Engineer: How does a small helical binder cover a patch of beta sheet where aromatic side chains lie among charged and polar ones? It has to shield the greasy surface without stranding polar groups away from water. The target is a nuclear transport factor 2 family protein from Actinomycetes, or possibly one domain of it.

Target sequence: MTDHEEICRSWARAWEIASPADFAAQYAEDGIYVDHAFRRAKSARDAIEEHSVIWHKAISNFRIDPREIQPLEDGAFMTFIGRGTFTRDLPIMKATSADIVFHGAVRITIDAAGKIKKTEEYYSTTFAQTGGQESYDLIKAGQA

Starting minibinder: MSRATRRLERLLRRYPDAPPHIVDALKVLLRFARFMDAGGGDTSSVEELAAFFARNYLDQNLP

Predicted structure:
Amino acid sequence: MTDHEEICRSWARAWEIASPADFAAQYAEDGIYVDHAFRRAKSARDAIEEHSVIWHKAISNFRIDPREIQPLEDGAFMTFIGRGTFTRDLPIMKATSADIVFHGAVRITIDAAGKIKKTEEYYSTTFAQTGGQESYDLIKAGQA
Amino acid sequence: MSRATRRLERLLRRYPDAPPHIVDALKVLLRFARFMDAGGGDTSSVEELAAFFARNYLDQNLP
């Protein structure tokens, strides 16, 4: 349980500080990266590394701030805030040149060796359509 | 309110005796679902997550 929380925090830090290769190395060789917002999956370290390269070219200064982490028997569930600036097109989406902020969740499944077997991300693609984090926060304005 | 949020509220009521870490996970997920509702984005994947969570951690291993 405790190891699983640290794996989540390391996964988040790796988006900011690790090379794409080191990010992918957190996964088992046959690990799976799933994006449920865009309905896309990447299988094996090479594909996960390539995804990291693409993401960082598009989203400048990308970082993930963990919010809540709940260890589970086979991994953990974490909510987070993603931040960056959308400066170059993603393959399926035009850049806005705006700062982005989005809230997301990830389910991380961990194998017996402590490698990530699978990550599954959940978030809204609204950041890609509306841009700016303040607009996104104002959409939440019904919060009291 | 999204279907995801309604499902998560119902799960919390239905499984009051679930293990504490599972209850805590449901509460985390509920807070996330409520945030997504306020943001106005597509919540269909959050509904899928809620259903998957219930099957994997509440129903699947309860005989």

Analyst: The structures and every effect on binding come from a model's predictions and its rating of the interface, not from measurement. The binder lays its second and third helices across the site. Each mutant is compared with the baseline, the best design up to that point.

Engineer: What does p.Phe32Tyr do? The binder's Phe32, in helix 2, rests against target Thr79, His103, Gly104, Ala105 and Tyr122.

Analyst: The mutant is far less likely to bind, by the model, and has no reliable placement. The added hydroxyl probably lacks room or a polar partner there.

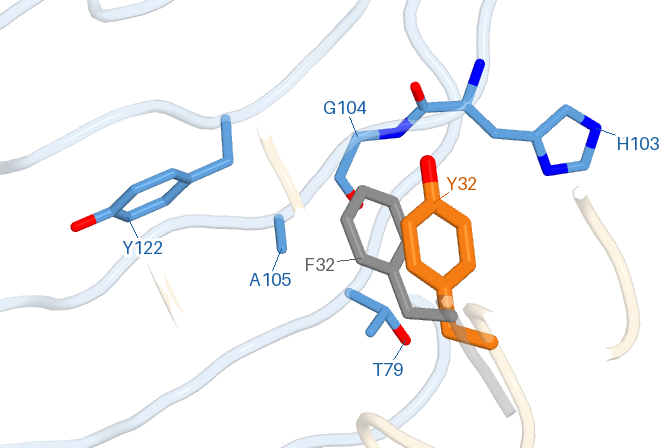
Replacement p.Phe32Tyr, with the old side chain gray, the new one orange, and target residues including Thr79, His103 and Tyr122 blue. The close-ups each come from a single predicted structure, whose polar contacts are dashed; the text goes by what most predictions agree on, which may be fewer bonds.

Engineer: And p.Ser45Ala/p.Leu49Trp/p.Phe52Trp, in helix 3? Ser45 touches target His36 and Tyr122, Leu49 target Phe77 and Tyr122, and Phe52 target Arg107.

Analyst: It is far inferior by the score, and its contacts are uncertain. Two tryptophans may overcrowd this face, but no single replacement can be blamed.

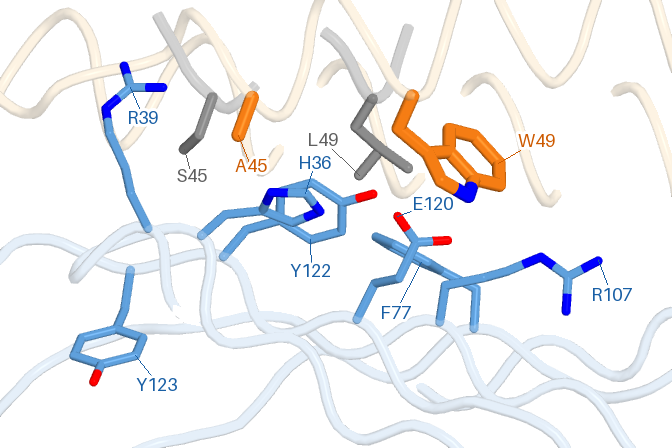
Replacements p.Leu49Trp/p.Ser45Ala near target His36, Phe77 and Tyr122.

Engineer: What about p.Asp42Glu/p.Leu49Met/p.Phe52Lys? Besides those two helix 3 contacts, it changes the binder's loop residue Asp42, which grazes target Ser124.

Analyst: By the model, binding is much less likely, with no dependable arrangement. Lysine might repel target Arg107, though its effect is not isolated.

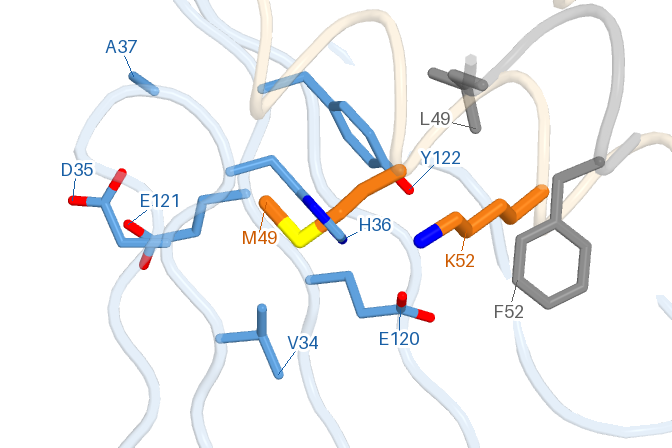
Replacements p.Leu49Met/p.Phe52Lys overlaid on the baseline pose, with target His36, Glu120 and Tyr122.

Engineer: Take p.Tyr57Phe. The binder's Tyr57, in helix 3, lies against target Leu72 and Asp74 and hydrogen-bonds to the latter.

Analyst: That is greatly inferior by the score, and the model cannot place it with confidence. Only the hydroxyl is removed, so it seems to matter in this baseline, though not necessarily through that bond.

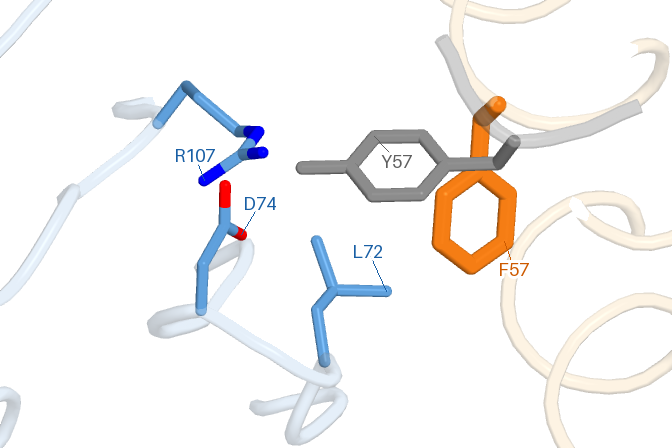
Replacement p.Tyr57Phe beside target Leu72, Asp74 and Arg107.

Engineer: How does p.Phe32Tyr/p.Gly39Phe/p.Leu49Phe fare? The binder's Gly39, in helix 2, has no steady partner, while its Phe32 and Leu49 share target Tyr122.

Analyst: It is far less likely to bind, by the model, and its position is unresolved. Tyrosine at 32 is already costly alone, so this says little about the other two.

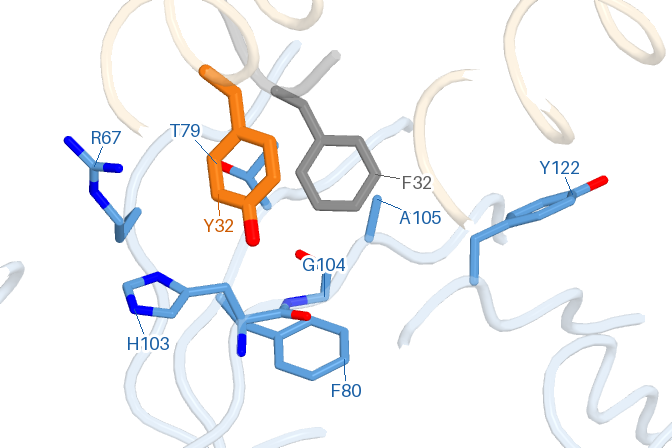
Replacement p.Phe32Tyr among target Thr79, His103 and Tyr122.

Engineer: And p.Phe32Tyr/p.Phe35Trp/p.Leu49Glu? This also changes the binder's Phe35, in helix 2, which touches target His103 and Tyr136.

Analyst: By the score it is far inferior, without a trustworthy complex. On top of the tyrosine, glutamate may bury a charge against the target's aromatic rings.

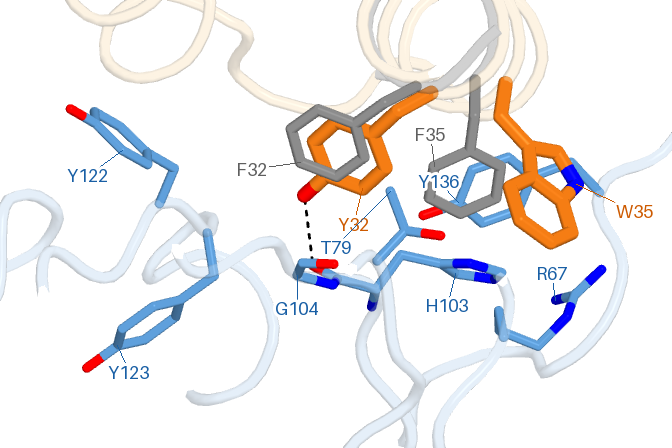
Replacements p.Phe32Tyr/p.Phe35Trp with target His103, Tyr122 and Tyr136.

Engineer: What of p.Phe32Leu/p.Met36His/p.Ala38Lys? In helix 2, Phe32 covers the sheet, Met36 meets target Tyr123 and Ser124, and Ala38 has no lasting contact.

Analyst: Binding becomes much less likely, by the model, and no clear pose emerges. Losing the flat ring and making position 36 more polar could both loosen the packing.

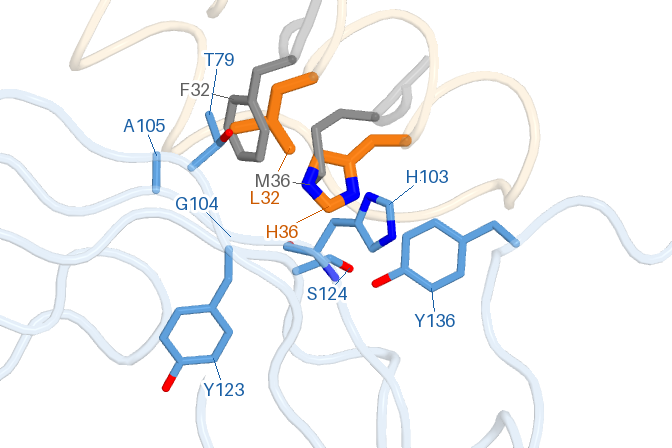
Replacements p.Phe32Leu/p.Met36His near target His103, Tyr123 and Ser124.

Engineer: Consider p.Leu29Ala. The binder's Leu29, in helix 2, leans on target Phe77.

Analyst: The mutant is far superior by the score and becomes the baseline. Ala29 still touches Phe77. Binder Asp42 gains a backbone hydrogen bond with target Ser124, while binder Ser45 meets target Ala37 and bonds to the backbone of target Tyr123. The smaller side chain may let the helices settle better. Binder Tyr57 loses its contact with target Asp74, so that hydrogen bond appears dispensable here.

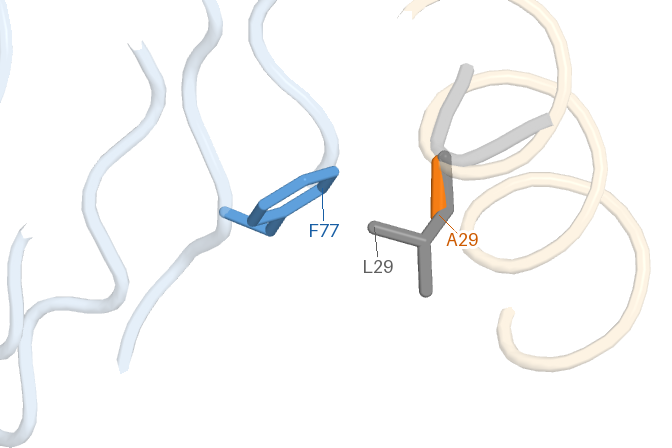
Replacement p.Leu29Ala beside target Phe77.

Engineer: What does p.Val28Asp/p.Phe32Gln/p.Phe52Val do? The binder's Val28, in helix 2, touches target Glu68 and Phe77. Its Phe32 still covers the sheet, and its Phe52 meets target Arg107.

Analyst: It is much less likely to bind, by the model, with no credible docking. Aspartate may repel Glu68, and glutamine gives up a broad nonpolar surface.

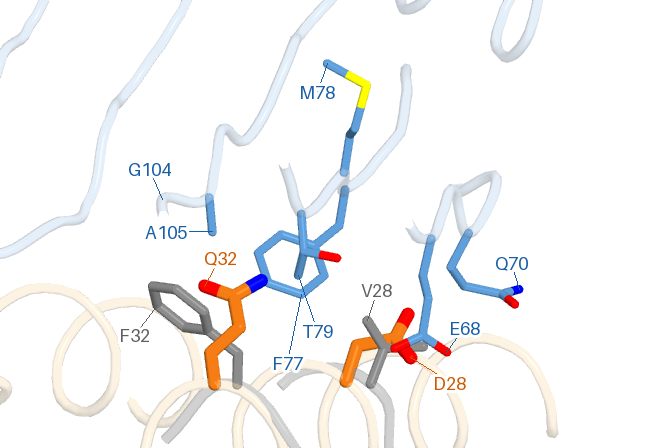
Replacements p.Phe32Gln/p.Val28Asp overlaid on the baseline pose, with target Glu68, Phe77 and Thr79.

Engineer: And p.Val28Lys/p.Glu48Ala/p.Phe52Ile? Along with Val28 and Phe52, it changes the binder's Glu48, in helix 3, now against target His36 and Tyr122.

Analyst: It comes out far inferior by the score, its interface undetermined. Lysine could in principle pair with target Glu68, but any benefit may be outweighed by lost packing.

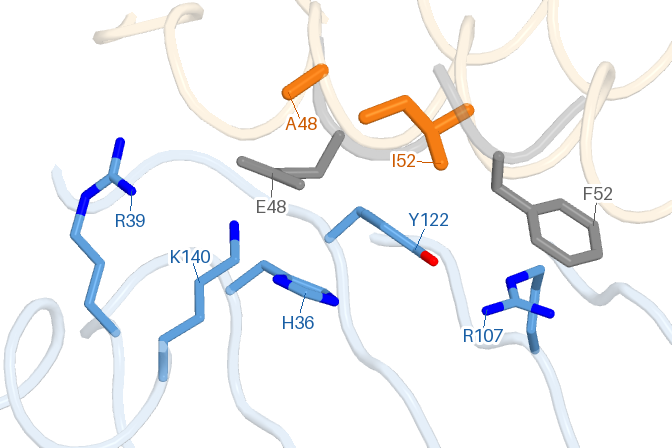
Replacements p.Glu48Ala/p.Phe52Ile overlaid on the baseline pose, with target His36, Arg107 and Tyr122.

Engineer: How about p.Ala29Lys/p.Leu49Phe/p.Tyr57Trp? Ala29 touches target Phe77, Leu49 touches target Phe77, Arg107 and Tyr122, and Tyr57 just brushes target Leu72 and Asp74.

Analyst: By the model, this mutant is far less likely to bind, and its placement is unreliable. All three side chains grow, and crowding around Phe77 is one possible cause.

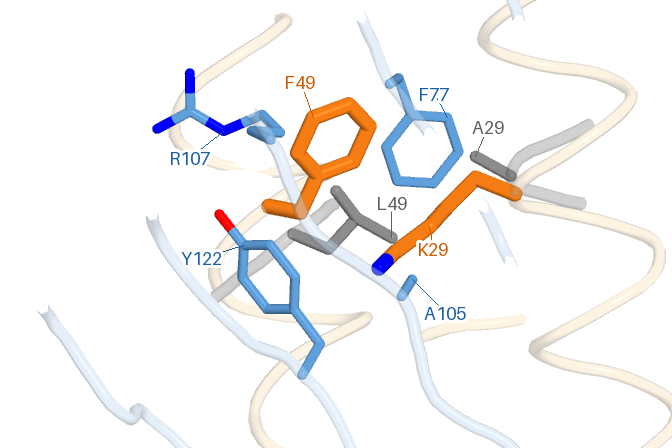
Replacements p.Leu49Phe/p.Ala29Lys overlaid on the baseline pose, with target Phe77, Arg107 and Tyr122.

Engineer: Take p.Asp42His/p.Ser45Trp/p.Leu49Tyr. Asp42 and Ser45 hydrogen-bond to target Ser124 and Tyr123 respectively, and Leu49 lies on target Phe77, Arg107 and Tyr122.

Analyst: It is greatly inferior by the score, with no convincing pose. Tryptophan cannot reproduce serine's short-range bond, and the added rings may hold helix 3 off the surface.

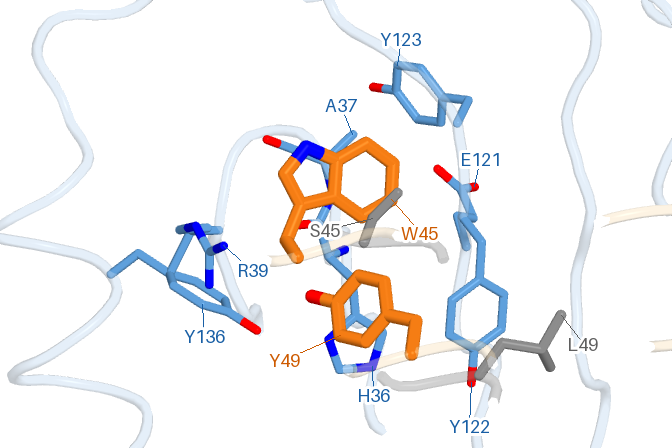
Replacements p.Ser45Trp/p.Leu49Tyr overlaid on the baseline pose, with target His36, Tyr122 and Tyr123.

Engineer: What happens with p.Ala25Ile? The binder's Ala25, in helix 2, sits against target Gln70.

Analyst: Binding is far less likely, by the model, and the new contacts are uncertain. A branched side chain probably needs more space than this spot offers.

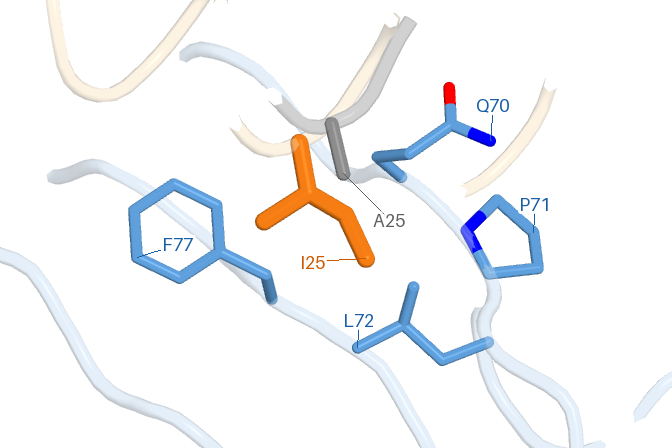
Replacement p.Ala25Ile overlaid on the baseline pose, with target Gln70, Leu72 and Phe77.

Engineer: And p.Gly39Asp/p.Val46Leu/p.Phe52His? Neither Gly39 nor Val46, in helix 3, steadily touches the target, while Phe52 rests on target Arg107.

Analyst: This one is superior by the score, and all three replacements enter the baseline. His52 keeps the Arg107 contact, which binder Leu49 loses. Asp39 grazes target His103, and Leu46 has no steady partner. Histidine may suit a charged neighbor by offering a compact polar ring, but the contacts do not clearly explain the gain.

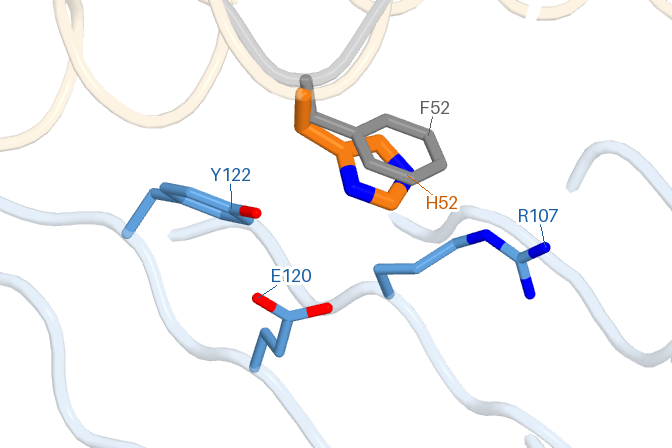
Replacement p.Phe52His near target Arg107, Glu120 and Tyr122.

Engineer: What of p.Val28Ile/p.Phe35Tyr/p.Ser45Asp? Val28 touches target Glu68 and Phe77, and Phe35 now meets target Arg67. Ser45 contacts target His36, Ala37 and Tyr122 and bonds to the backbone of target Tyr123.

Analyst: It is more likely to bind, by the model, and becomes the baseline. The pose shifts, with Ile28 keeping valine's partners and Tyr35 resting on target His103. Asp45 hydrogen-bonds to target His36, touches target Tyr122 and forms a salt bridge with target Arg39.

Elsewhere, binder Asp39 gains hydrogen bonds to target Ser124 and Thr126, and binder His21 gains one to target Glu73. Binder Asp42 loses its bond to Ser124, and binder Glu48 leaves His36 and Tyr122. The new polar network plausibly helps, though the three replacements cannot be credited separately.

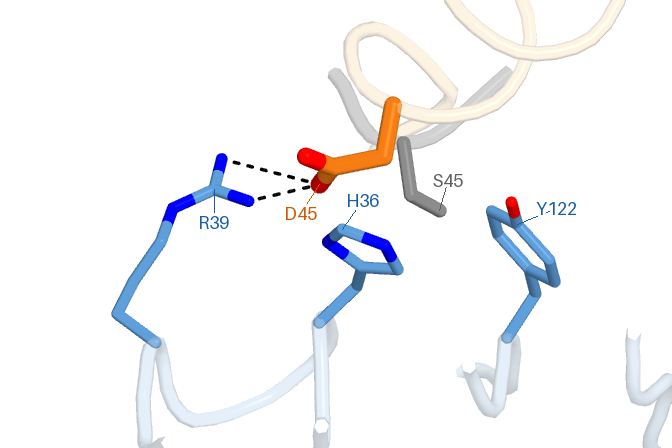
Replacement p.Ser45Asp with target His36, Arg39 and Tyr122, the old binder overlaid on the new pose.

Engineer: How does p.Ala29Trp/p.Asp39Tyr/p.His52Trp fare? Ala29 touches target Phe77, Asp39 bonds to target Ser124 and Thr126, and His52 now both rests on and hydrogen-bonds to target Arg107.

Analyst: By the score, it is far inferior. Trp29 and Trp52 still touch Phe77 and Arg107, and Tyr39 meets target Glu134 and Asp137, but the hydrogen bonds from positions 39 and 52 are gone. Their loss, or the bulk at 29, may be responsible.

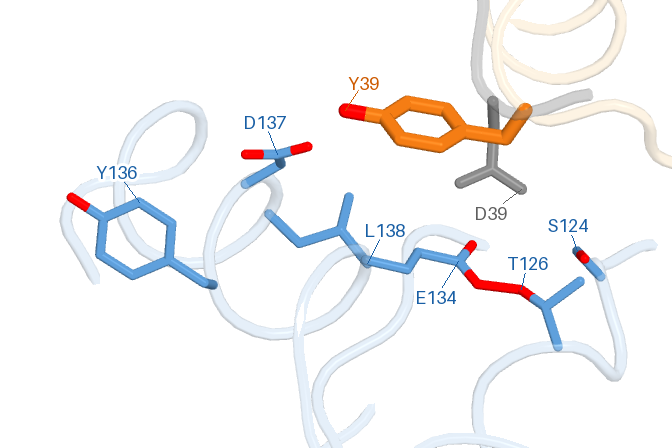
Replacement p.Asp39Tyr with target Ser124, Thr126, Glu134 and Asp137.

Engineer: And p.Ala25Ser, where the binder's alanine meets target Gln70?

Analyst: It is much less likely to bind, by the model, and cannot be placed reliably. Serine is small, but polar and less favorable in a helix. Together with the isoleucine result, this suggests the position needs to be both small and nonpolar.

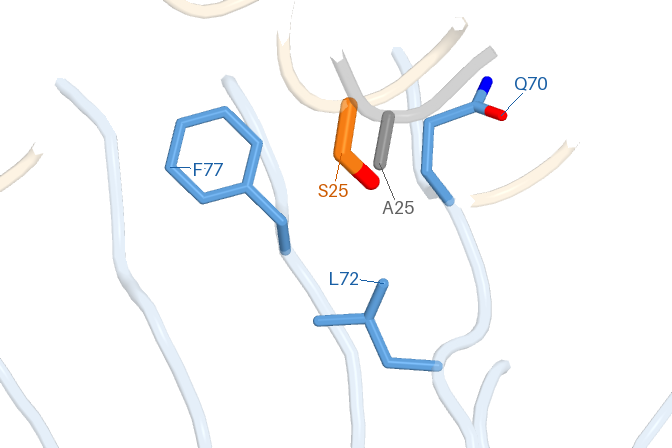
Replacement p.Ala25Ser beside target Gln70, Leu72 and Phe77.

Engineer: What about p.Phe32Trp/p.Leu46Phe/p.Phe53Tyr? Phe32 holds its place on the sheet, Leu46 now touches target Tyr122, and Phe53, in helix 3, touches target Phe77.

Analyst: The mutant is far inferior by the score, with no well-defined complex. Enlarging three packed side chains at once probably overfills the interface.

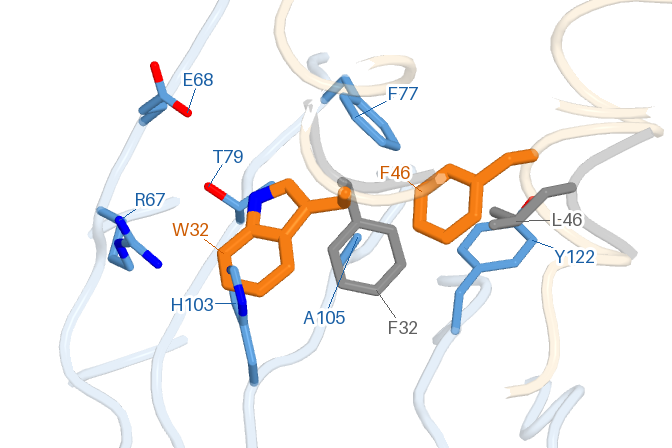
Replacements p.Phe32Trp/p.Leu46Phe overlaid on the baseline pose, with target Thr79, His103 and Tyr122.

Engineer: Which design is best overall?

Analyst: The one carrying p.Val28Ile/p.Leu29Ala/p.Phe35Tyr/p.Gly39Asp/p.Ser45Asp/p.Val46Leu/p.Phe52His. By the model, it is far more likely to bind than the starting design, and its interface is confidently predicted.

Final sequence: MSRATRRLERLLRRYPDAPPHIVDALKIALRFARYMDADGGDTSDLEELAAHFARNYLDQNLP

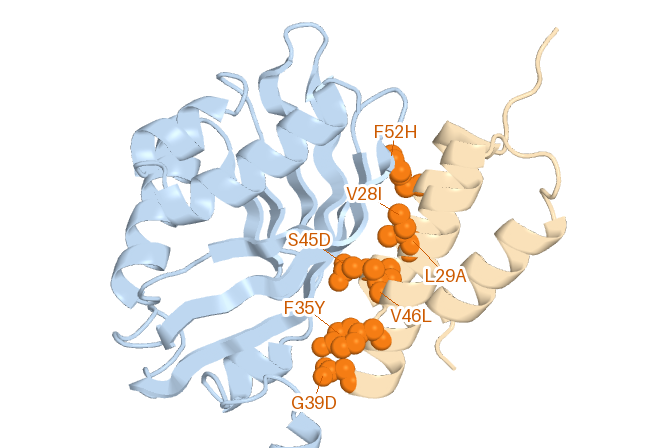
The whole final complex, with the target pale blue, the binder pale orange and side chains that differ from the start as orange spheres.

Engineer: So what does this target want from a binder?

Analyst: The predictions favor a closely fitted nonpolar center. Binder Phe32 covers the sheet around target Gly104, binder Ile28, Ala29, Leu49 and Phe53 surround target Phe77, and binder Leu46 and Met36 meet target Tyr122 and Tyr123 respectively. Single replacements give the clearest support to phenylalanine at 32, alanine at 25 and 29 and, at least in the starting design, tyrosine at 57.

Around that center they favor matched polar groups: binder Asp45 with target His36 and Arg39, binder Asp39 with target Ser124 and Thr126, and binder His52 with target Arg107, although each arrives alongside other replacements. Binder His21, Arg31 and Asp42 complete the rim, pairing with target Glu73, Glu68 and Arg39 respectively.

They argue against a hydroxyl at binder position 32, bulk or polarity at 25 and large side chains at 29. With less certainty, since the evidence comes from combined replacements, they also discourage charge at 28 and exchanging Leu49 for a ring or a charged group.